# Refining a minibinder against alpha-D-kanosaminyltransferase

The starting design was an 85-residue, three-helix minibinder modelled against alpha-D-kanosaminyltransferase from Alphaproteobacteria.

Target sequence: MRVLQAMAGAEFGGAEAFFIRLILALKRAGLDQRVVIRNHPARAMALRDGGIEPVELPFGGFLDFSTKAALKREIQAYRPDVVLTWMNRATAQCPQGDFVHVGRLGGYYDLKYYRSCDHLIGNTEDIRDYLIADGWPKEGAHYLPNFVPGHKAEPISRREFFTPEGAPLVVALGRLHENKAFDVLLEAMVRIPDAYLWIAGDGPLRKDLEKTSEDVGVRSRTRFLGWREDTAALLAAADIFVCPSRHEPLGNVVLEAWAQGMPVIAADSYGPGTLIENRETGILVPVDDAPTMGKALRNLFEDDQLRHRIARQGQQAYKKNFTEQIVIDQYLDFFESLLKTDETPGQEAP

Starting binder: PSEKDIQTVEYYTKRYIKADGKYENSIFDEGEEEEADQLLQEYDDYFLELISTVLNTGDQEKIKEISEKLDDLLRQIYSILGLEY

In silico complex, binder last:
Amino acid sequence: MRVLQAMAGAEFGGAEAFFIRLILALKRAGLDQRVVIRNHPARAMALRDGGIEPVELPFGGFLDFSTKAALKREIQAYRPDVVLTWMNRATAQCPQGDFVHVGRLGGYYDLKYYRSCDHLIGNTEDIRDYLIADGWPKEGAHYLPNFVPGHKAEPISRREFFTPEGAPLVVALGRLHENKAFDVLLEAMVRIPDAYLWIAGDGPLRKDLEKTSEDVGVRSRTRFLGWREDTAALLAAADIFVCPSRHEPLGNVVLEAWAQGMPVIAADSYGPGTLIENRETGILVPVDDAPTMGKALRNLFEDDQLRHRIARQGQQAYKKNFTEQIVIDQYLDFFESLLKTDETPGQEAP
Amino acid sequence: PSEKDIQTVEYYTKRYIKADGKYENSIFDEGEEEEADQLLQEYDDYFLELISTVLNTGDQEKIKEISEKLDDLLRQIYSILGLEY
Repeated sequence: MRVLQAMAGAEFGGAEAFFIRLILALKRAGLDQRVVIRNHPARAMALRDGGIEPVELPFGGFLDFSTKAALKREIQAYRPDVVLTWMNRATAQCPQGDFVHVGRLGGYYDLKYYRSCDHLIGNTEDIRDYLIADGWPKEGAHYLPNFVPGHKAEPISRREFFTPEGAPLVVALGRLHENKAFDVLLEAMVRIPDAYLWIAGDGPLRKDLEKTSEDVGVRSRTRFLGWREDTAALLAAADIFVCPSRHEPLGNVVLEAWAQGMPVIAADSYGPGTLIENRETGILVPVDDAPTMGKALRNLFEDDQLRHRIARQGQQAYKKNFTEQIVIDQYLDFFESLLKTDETPGQEAP
Repeated sequence: PSEKDIQTVEYYTKRYIKADGKYENSIFDEGEEEEADQLLQEYDDYFLELISTVLNTGDQEKIKEISEKLDDLLRQIYSILGLEY
């Protein structure tokens, strides 16, 4: 079984991060892989450190006349059984050939860009259902979830960010963009005057959010940490994780919090709303509803048994469905199914 | 093709190069990079249609229609990237 994986990608993002995690996990499981990426020295180094030498191609859009031909040459040399392309640009550049072409989608894509694919993977059940509803054959539309690392991180010291060890601590993660609704979270923090808030991330709203924290009177208890790679250690230091997002299609940050055993409060946006069973694996509040979010935070801080039960149930949901081993076993089973299930030749005789 | 039509193609080429370069060098949360990827692909499609129209017909009504679509896509792309359009 030989699998070629291709992605153009941005400098950093959820799909890019998972692409690397999945490839390296599959490599450790013994899968023979060839990897093609857009020019990216750090991503190439991460793959090399895991024992995979990537092929770097331009993936330059309409001005690029070379990537498709180069990818065709890589496919001809490697002779993959399966080609897995991530997102539009890599899928568009994939030639036809004697392999099973699989498109991997972390969103609600226009299917016209995927007609060359034999199968599609959505990383949520809702994406898979969308593909079927939009006309993709049911037998060719699949749900394979993301996974996040599950090792328990050492908590970062609260003193590093001028946070008392005994104070309630809320952590939120994400790009400082309107979609993440950190303004709503700042408003919610007004209702928990003894609590501290760490916001890890950067983005265009950084200064606006700092001003909002001053205007609502929570600045002295709020820490804007900037972009961080040690998110598991930040989560491990917290008492409650909040995902306040107006727009959160997948909810990887919920999985990350669950993996660290953190209780989750989330706005009922699309991803968290489909992942969380309210009052069981987390607490769902309405989008843009700072008063309800603040009440949920207070309730969890005042009820230790509820808070610990929510955290435990979330971690159990993570362990059941979203660990590395569970997800890579699904990917391996899927890839094997593509080679063992033929249309006509090789059907068993009755 | 006319000097005006060439300037139109140059305008949208420059905006694309800026947007694609910013995308390549951006840090995204999950889903944003995929949304931007979709918008860039749609831009590629309309831009190729613009070039085809300029080279083959010079149809000014069609060029205007495609340019309006490209402007709409650029606004969406620039918004996701944190650029001003």

The binder's first helix lay against target Phe62, Leu63, Arg38 and Arg89, and the following loop ran along target Ala10 to Phe12. Its acidic second helix met backbone groups, tyrosines and basic side chains, while the third helix touched target Arg175. All structures and binding outcomes here are computational estimates, and none has been measured.

Each round altered the parent sequence, meaning the best design up to that point.

## 1. Position 17

Phenylalanine in place of Ile17 gave a poorer predicted binder. In the first helix, isoleucine had rested against target Leu63. A rigid ring may have fitted that spot badly, but the variant could not be placed reliably enough to tell.

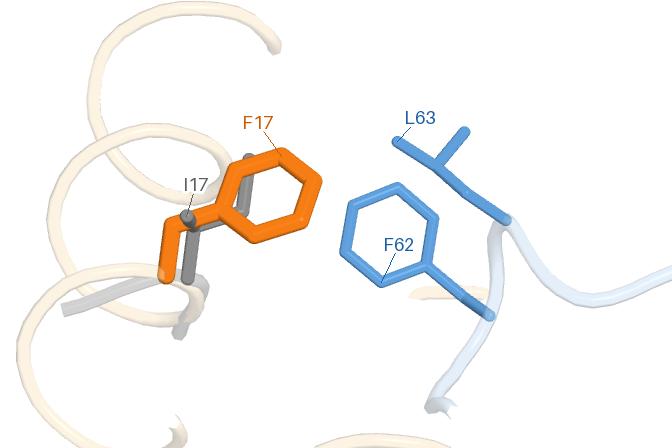
Phenylalanine (orange) in place of Ile17 (gray), with target Phe62 and Leu63 (blue). Throughout, dashed lines are the polar contacts of just the one model drawn; the text counts only contacts that most of the models share.

## 2. Positions 29 and 34

Serine in place of Asp29, with asparagine in place of Glu34, was inferior by the score. The loop's Asp29 had formed a salt bridge with target Lys180, and the second helix's Glu34 with target Arg104. Neutral side chains cannot pair charges, but the variant's pose was uncertain and neither substitution could be blamed alone.

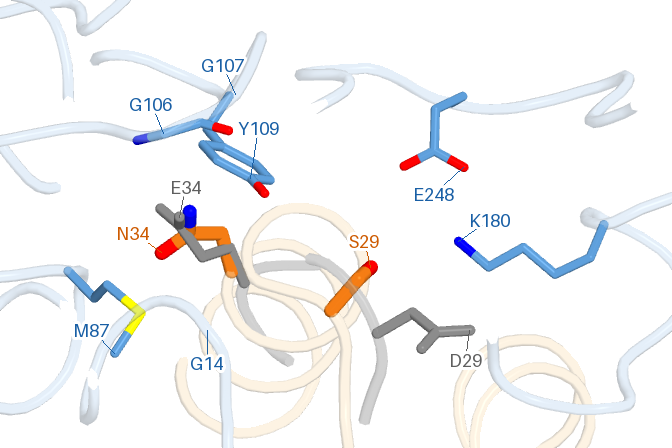
Serine in place of Asp29 and asparagine in place of Glu34, with target Lys180, Gly106 and Tyr109.

## 3. Position 32

Tryptophan in place of Glu32 left predicted binding about the same. This second-helix position traded a salt bridge with target Arg175 for packing against target Asn179, and binder Asp29 lost its bridge to target Lys180. Either these charge pairs mattered little or new contacts offset them. As with any tie, the parent sequence stayed.

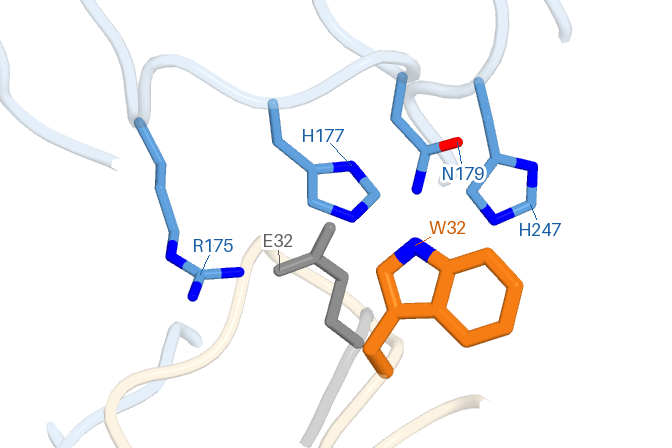
Tryptophan in place of Glu32, with target Arg175 and Asn179.

## 4. Positions 24 and 27

The score was essentially unchanged by tryptophan in place of Glu24 and glutamine in place of Ile27. At the end of the first helix, tryptophan gave up a salt bridge to target Arg38 but lay against it and target Gly9 and Ala10. In the loop, glutamine still touched target Phe12 and Trp227, suggesting that a fully nonpolar side chain was unnecessary.

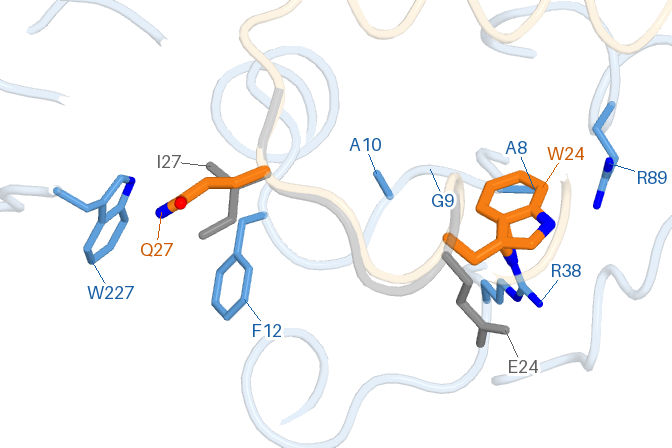
Tryptophan in place of Glu24 and glutamine in place of Ile27, with target Arg38, Phe12 and Trp227.

## 5. Position 40

Glutamate in place of Leu40 made a comparable predicted binder. From the second helix, leucine had only grazed target Arg89, whereas glutamate formed a salt bridge with it. The cost of stripping water from charged groups may have cancelled the gain.

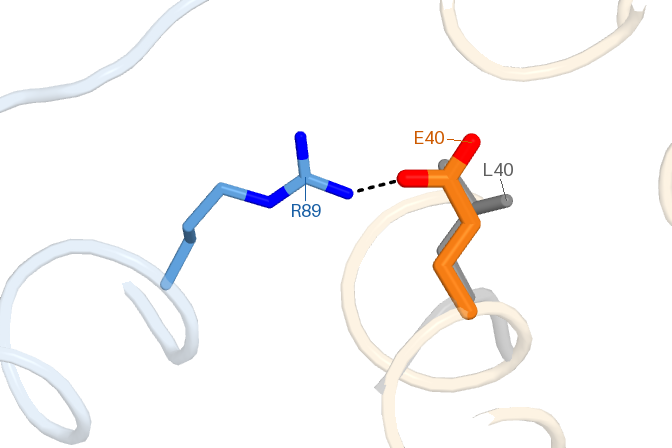
Glutamate in place of Leu40, with target Arg89.

## 6. Positions 33 and 37

Histidine in place of Glu33 and isoleucine in place of Asp37 produced a far poorer predicted binder. Both second-helix acids had hydrogen-bonded to the target's backbone, Glu33 at Gly14 and Ala15, and Asp37 at Asn88. Carboxylates suit backbone NH groups, while histidine has a different shape and isoleucine's side chain cannot hydrogen-bond. Losing those bonds was a plausible cause, though no dependable pose emerged.

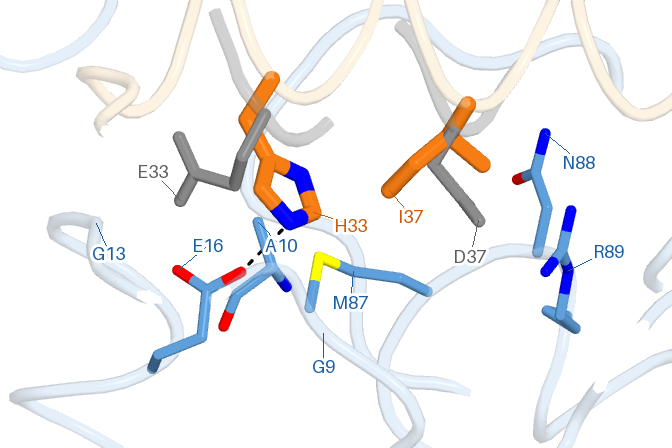
Histidine in place of Glu33 and isoleucine in place of Asp37, with target Gly13, Glu16 and Asn88.

## 7. Positions 24 and 34

With serine in place of Glu24 and asparagine in place of Glu34, the design scored level with the parent sequence. Both salt bridges disappeared, but serine hydrogen-bonded to target Arg38, and asparagine kept the bonds to target Gly106 and Tyr109. This tolerance hinted that round 2 had suffered from binder Ser29 or from that particular combination.

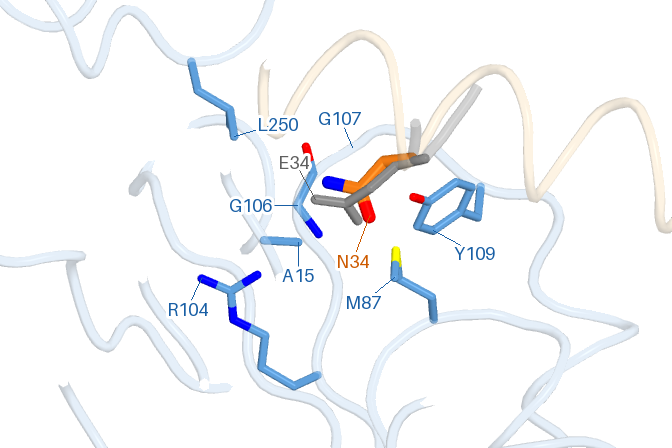
Asparagine in place of Glu34, with target Arg104, Gly106 and Tyr109.

## 8. Positions 34 and 44

Histidine in place of Glu34, alongside tyrosine in place of Asp44, was inferior by the score. Binder Glu34 had nestled among target Ala15, Met87, Gly106 and Tyr109, while Asp44, farther along the helix, touched target Phe62. Either new ring may have been too bulky, but the modelled complex was too uncertain to show it.

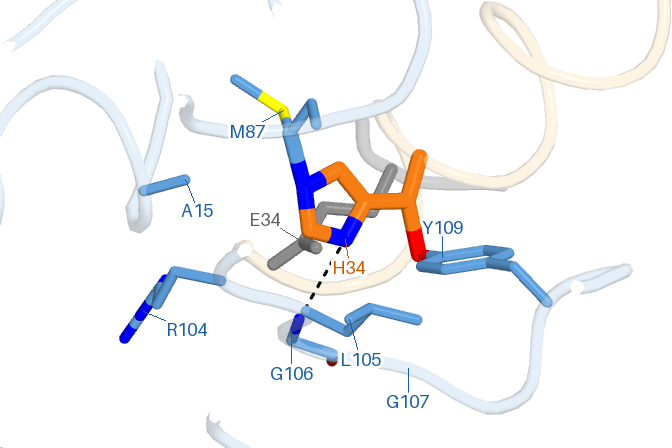
Histidine in place of Glu34, with target Met87, Arg104 and Tyr109.

## 9. Position 30

Aspartate in place of Glu30 made little difference to predicted binding. At the start of the second helix, the shorter acid lost a hydrogen bond to target Asn146, kept that to Asn252 and gained one to the target backbone at Gly14, apparently an even exchange.

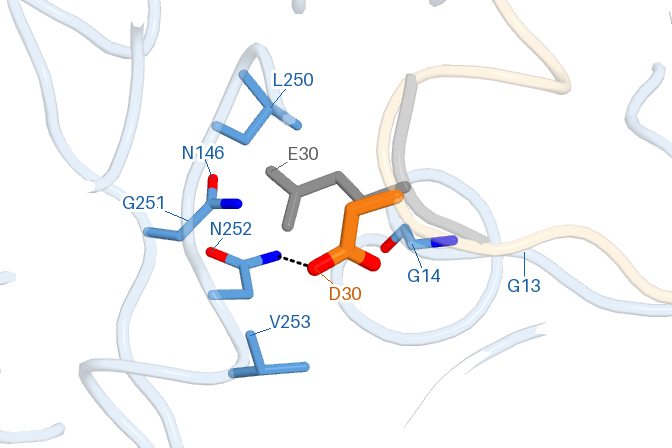
Aspartate in place of Glu30, with target Gly14, Asn146 and Asn252.

## 10. Position 16

Phenylalanine in place of Tyr16 was equivalent by the score. Removing the hydroxyl ended a hydrogen bond from the first helix to target Arg89, while the ring stayed against target Phe62. The hydroxyl therefore seemed dispensable.

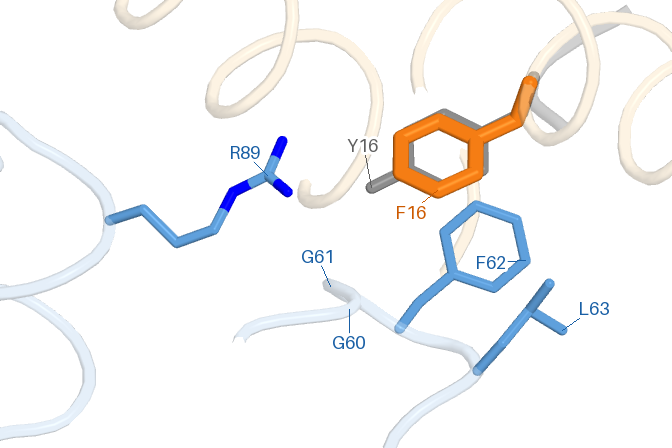
Phenylalanine in place of Tyr16, with target Phe62 and Arg89.

## 11. Positions 26 and 31

Asparagine in place of Ser26 and methionine in place of Gly31 yielded a much poorer predicted binder. The loop's Ser26 had paired its backbone with target Glu11 and Phe12, and Gly31 in the second helix had just brushed target Pro249. Methionine may have lacked room, or asparagine may have reshaped the loop; without a trustworthy pose, both remained conjecture.

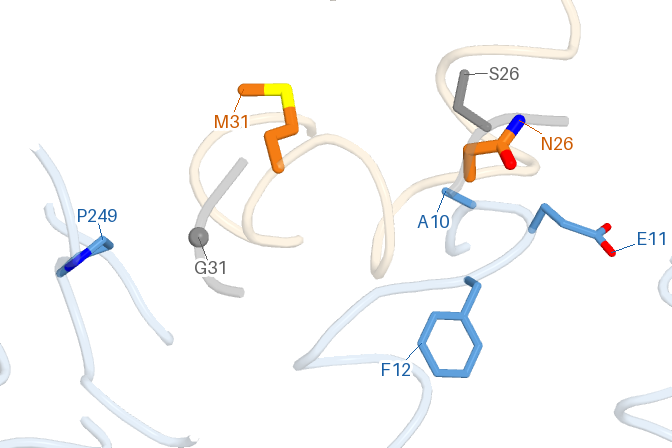
Asparagine in place of Ser26 and methionine in place of Gly31, laid onto the earlier design's pose, with target Glu11, Phe12 and Pro249.

## 12. Position 23

Predicted binding held steady with tryptophan in place of Tyr23. The larger ring extended this first-helix contact from target Ala10 to Gly9 and Arg89. Meanwhile binder Tyr16 lost its bond to target Arg89, and binder Asp37 its hold on target Asn88, possibly offsetting the extra packing.

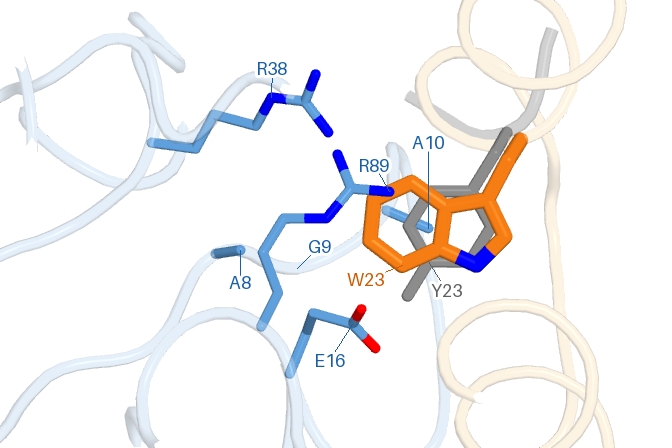
Tryptophan in place of Tyr23, with target Gly9, Ala10 and Arg89.

## 13. Position 28

Leucine in place of Phe28 gave a far better predicted binder, which became the parent sequence. Phenylalanine had leaned on target Ala10 and made a backbone hydrogen bond with target Phe12; leucine's backbone bonded to target Gly14 instead. Binder Glu33 now packed against target Ala10, and binder Thr13 against target Leu63. The smaller side chain may have let the loop and its flanking helices settle more favorably.

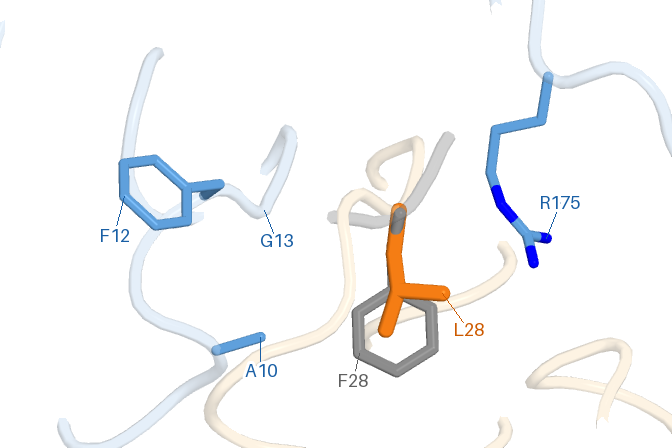
Leucine in place of Phe28, with target Ala10, Phe12 and Gly13.

## 14. Positions 16 and 42

Phenylalanine in place of Tyr16, with glutamine in place of Glu42, scored about the same as the new parent sequence. The ring still met target Phe62, and position 42 in the second helix remained at the fringe of target Tyr113, where its charge apparently mattered little.

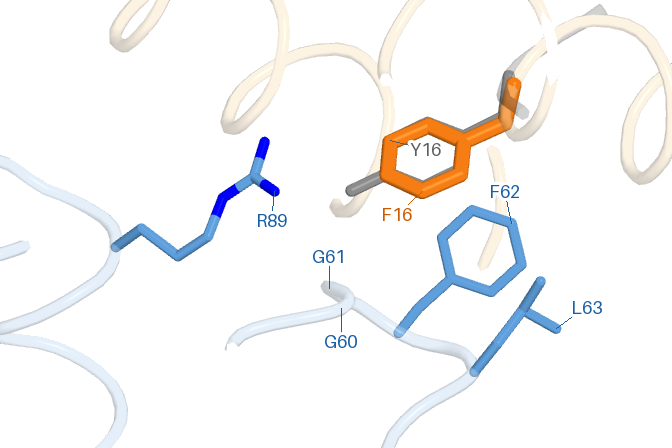
Phenylalanine in place of Tyr16, with target Gly61, Phe62 and Leu63.

## 15. Positions 38 and 47

Asparagine in place of Gln38, together with alanine in place of Phe47, was superior by the score, and both second-helix substitutions were carried forward. The shorter amide stayed against target Tyr109 and added a hydrogen bond to target Asn88. Alanine still touched target Phe62, perhaps with less crowding. Binder Tyr23 and Asp37 gained bonds to the target backbone at Ala10 and Arg89 respectively, although binder Glu34 lost its bonds to target Tyr109. Neither substitution could be credited separately.

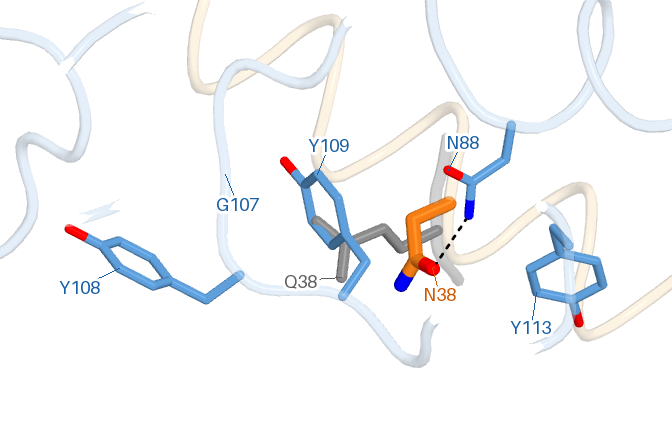
Asparagine in place of Gln38, with target Asn88 and Tyr109.

## 16. Positions 32 and 37

Glutamine in place of both Glu32 and Asp37 made a poorer predicted binder. Binder Gln32 reduced the salt bridge with target Arg175 to a hydrogen bond, while Gln37 kept its bonds to the target backbone and also reached target Ala8. Binder Leu28 switched its backbone bond from target Gly14 back to Phe12. That reversion or the lost charges may have been responsible.

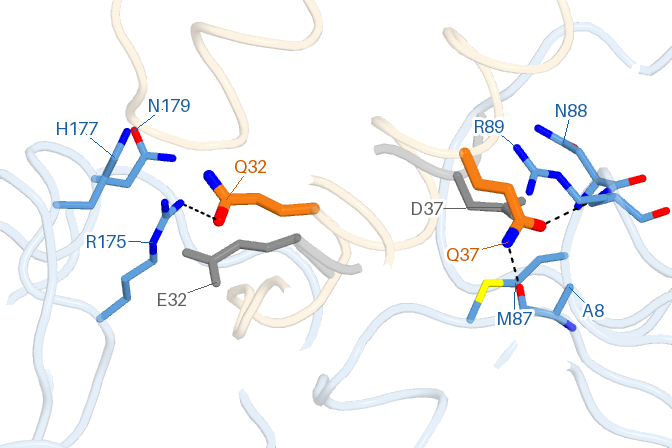
Glutamine in place of Glu32 and Asp37, with target Arg175, Ala8, Asn88 and Arg89.

## 17. Position 35

Glutamine in place of Glu35 left the score much as it was. This second-helix residue lost contact with target His247 but kept its backbone bond to target Tyr109, suggesting that the histidine contact contributed little.

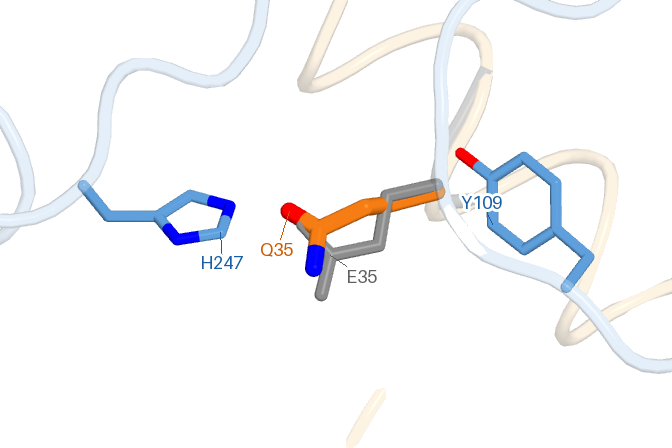
Glutamine in place of Glu35, with target Tyr109 and His247.

## The resulting design

The best design came from round 15 and carried Leu28, Asn38 and Ala47. It was a far better predicted binder than the start, with a confidently modelled interface.

Final binder: PSEKDIQTVEYYTKRYIKADGKYENSILDEGEEEEADNLLQEYDDYALELISTVLNTGDQEKIKEISEKLDDLLRQIYSILGLEY

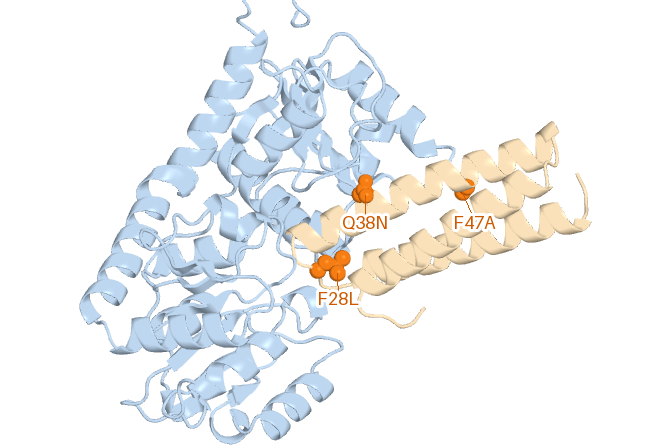
The final complex, with the target pale blue, the binder pale orange and side chains that differ from the start as orange spheres.

## What this target wants from a binder

The predictions favored a polar second helix, with binder Glu33 bonding to the target backbone around Gly14 and binder Asp37 to that at Asn88 and Arg89. Binder position 30 accepted either acid, and position 34 accepted glutamate or, in one pairing, asparagine. Around target Phe62, either aromatic ring tried at binder position 16 served, alongside packing from binder Leu48 and Ile51.

The predicted gains came from smaller binder side chains: most clearly leucine at 28, then asparagine at 38 with alanine at 47. Added tryptophans and an extra salt bridge brought no advantage. The predictions argued against phenylalanine at 17 and against the paired substitutions tried at 29 and 34, 34 and 44, and 32 and 37. Least favored were histidine at 33 with isoleucine at 37, and asparagine at 26 with methionine at 31.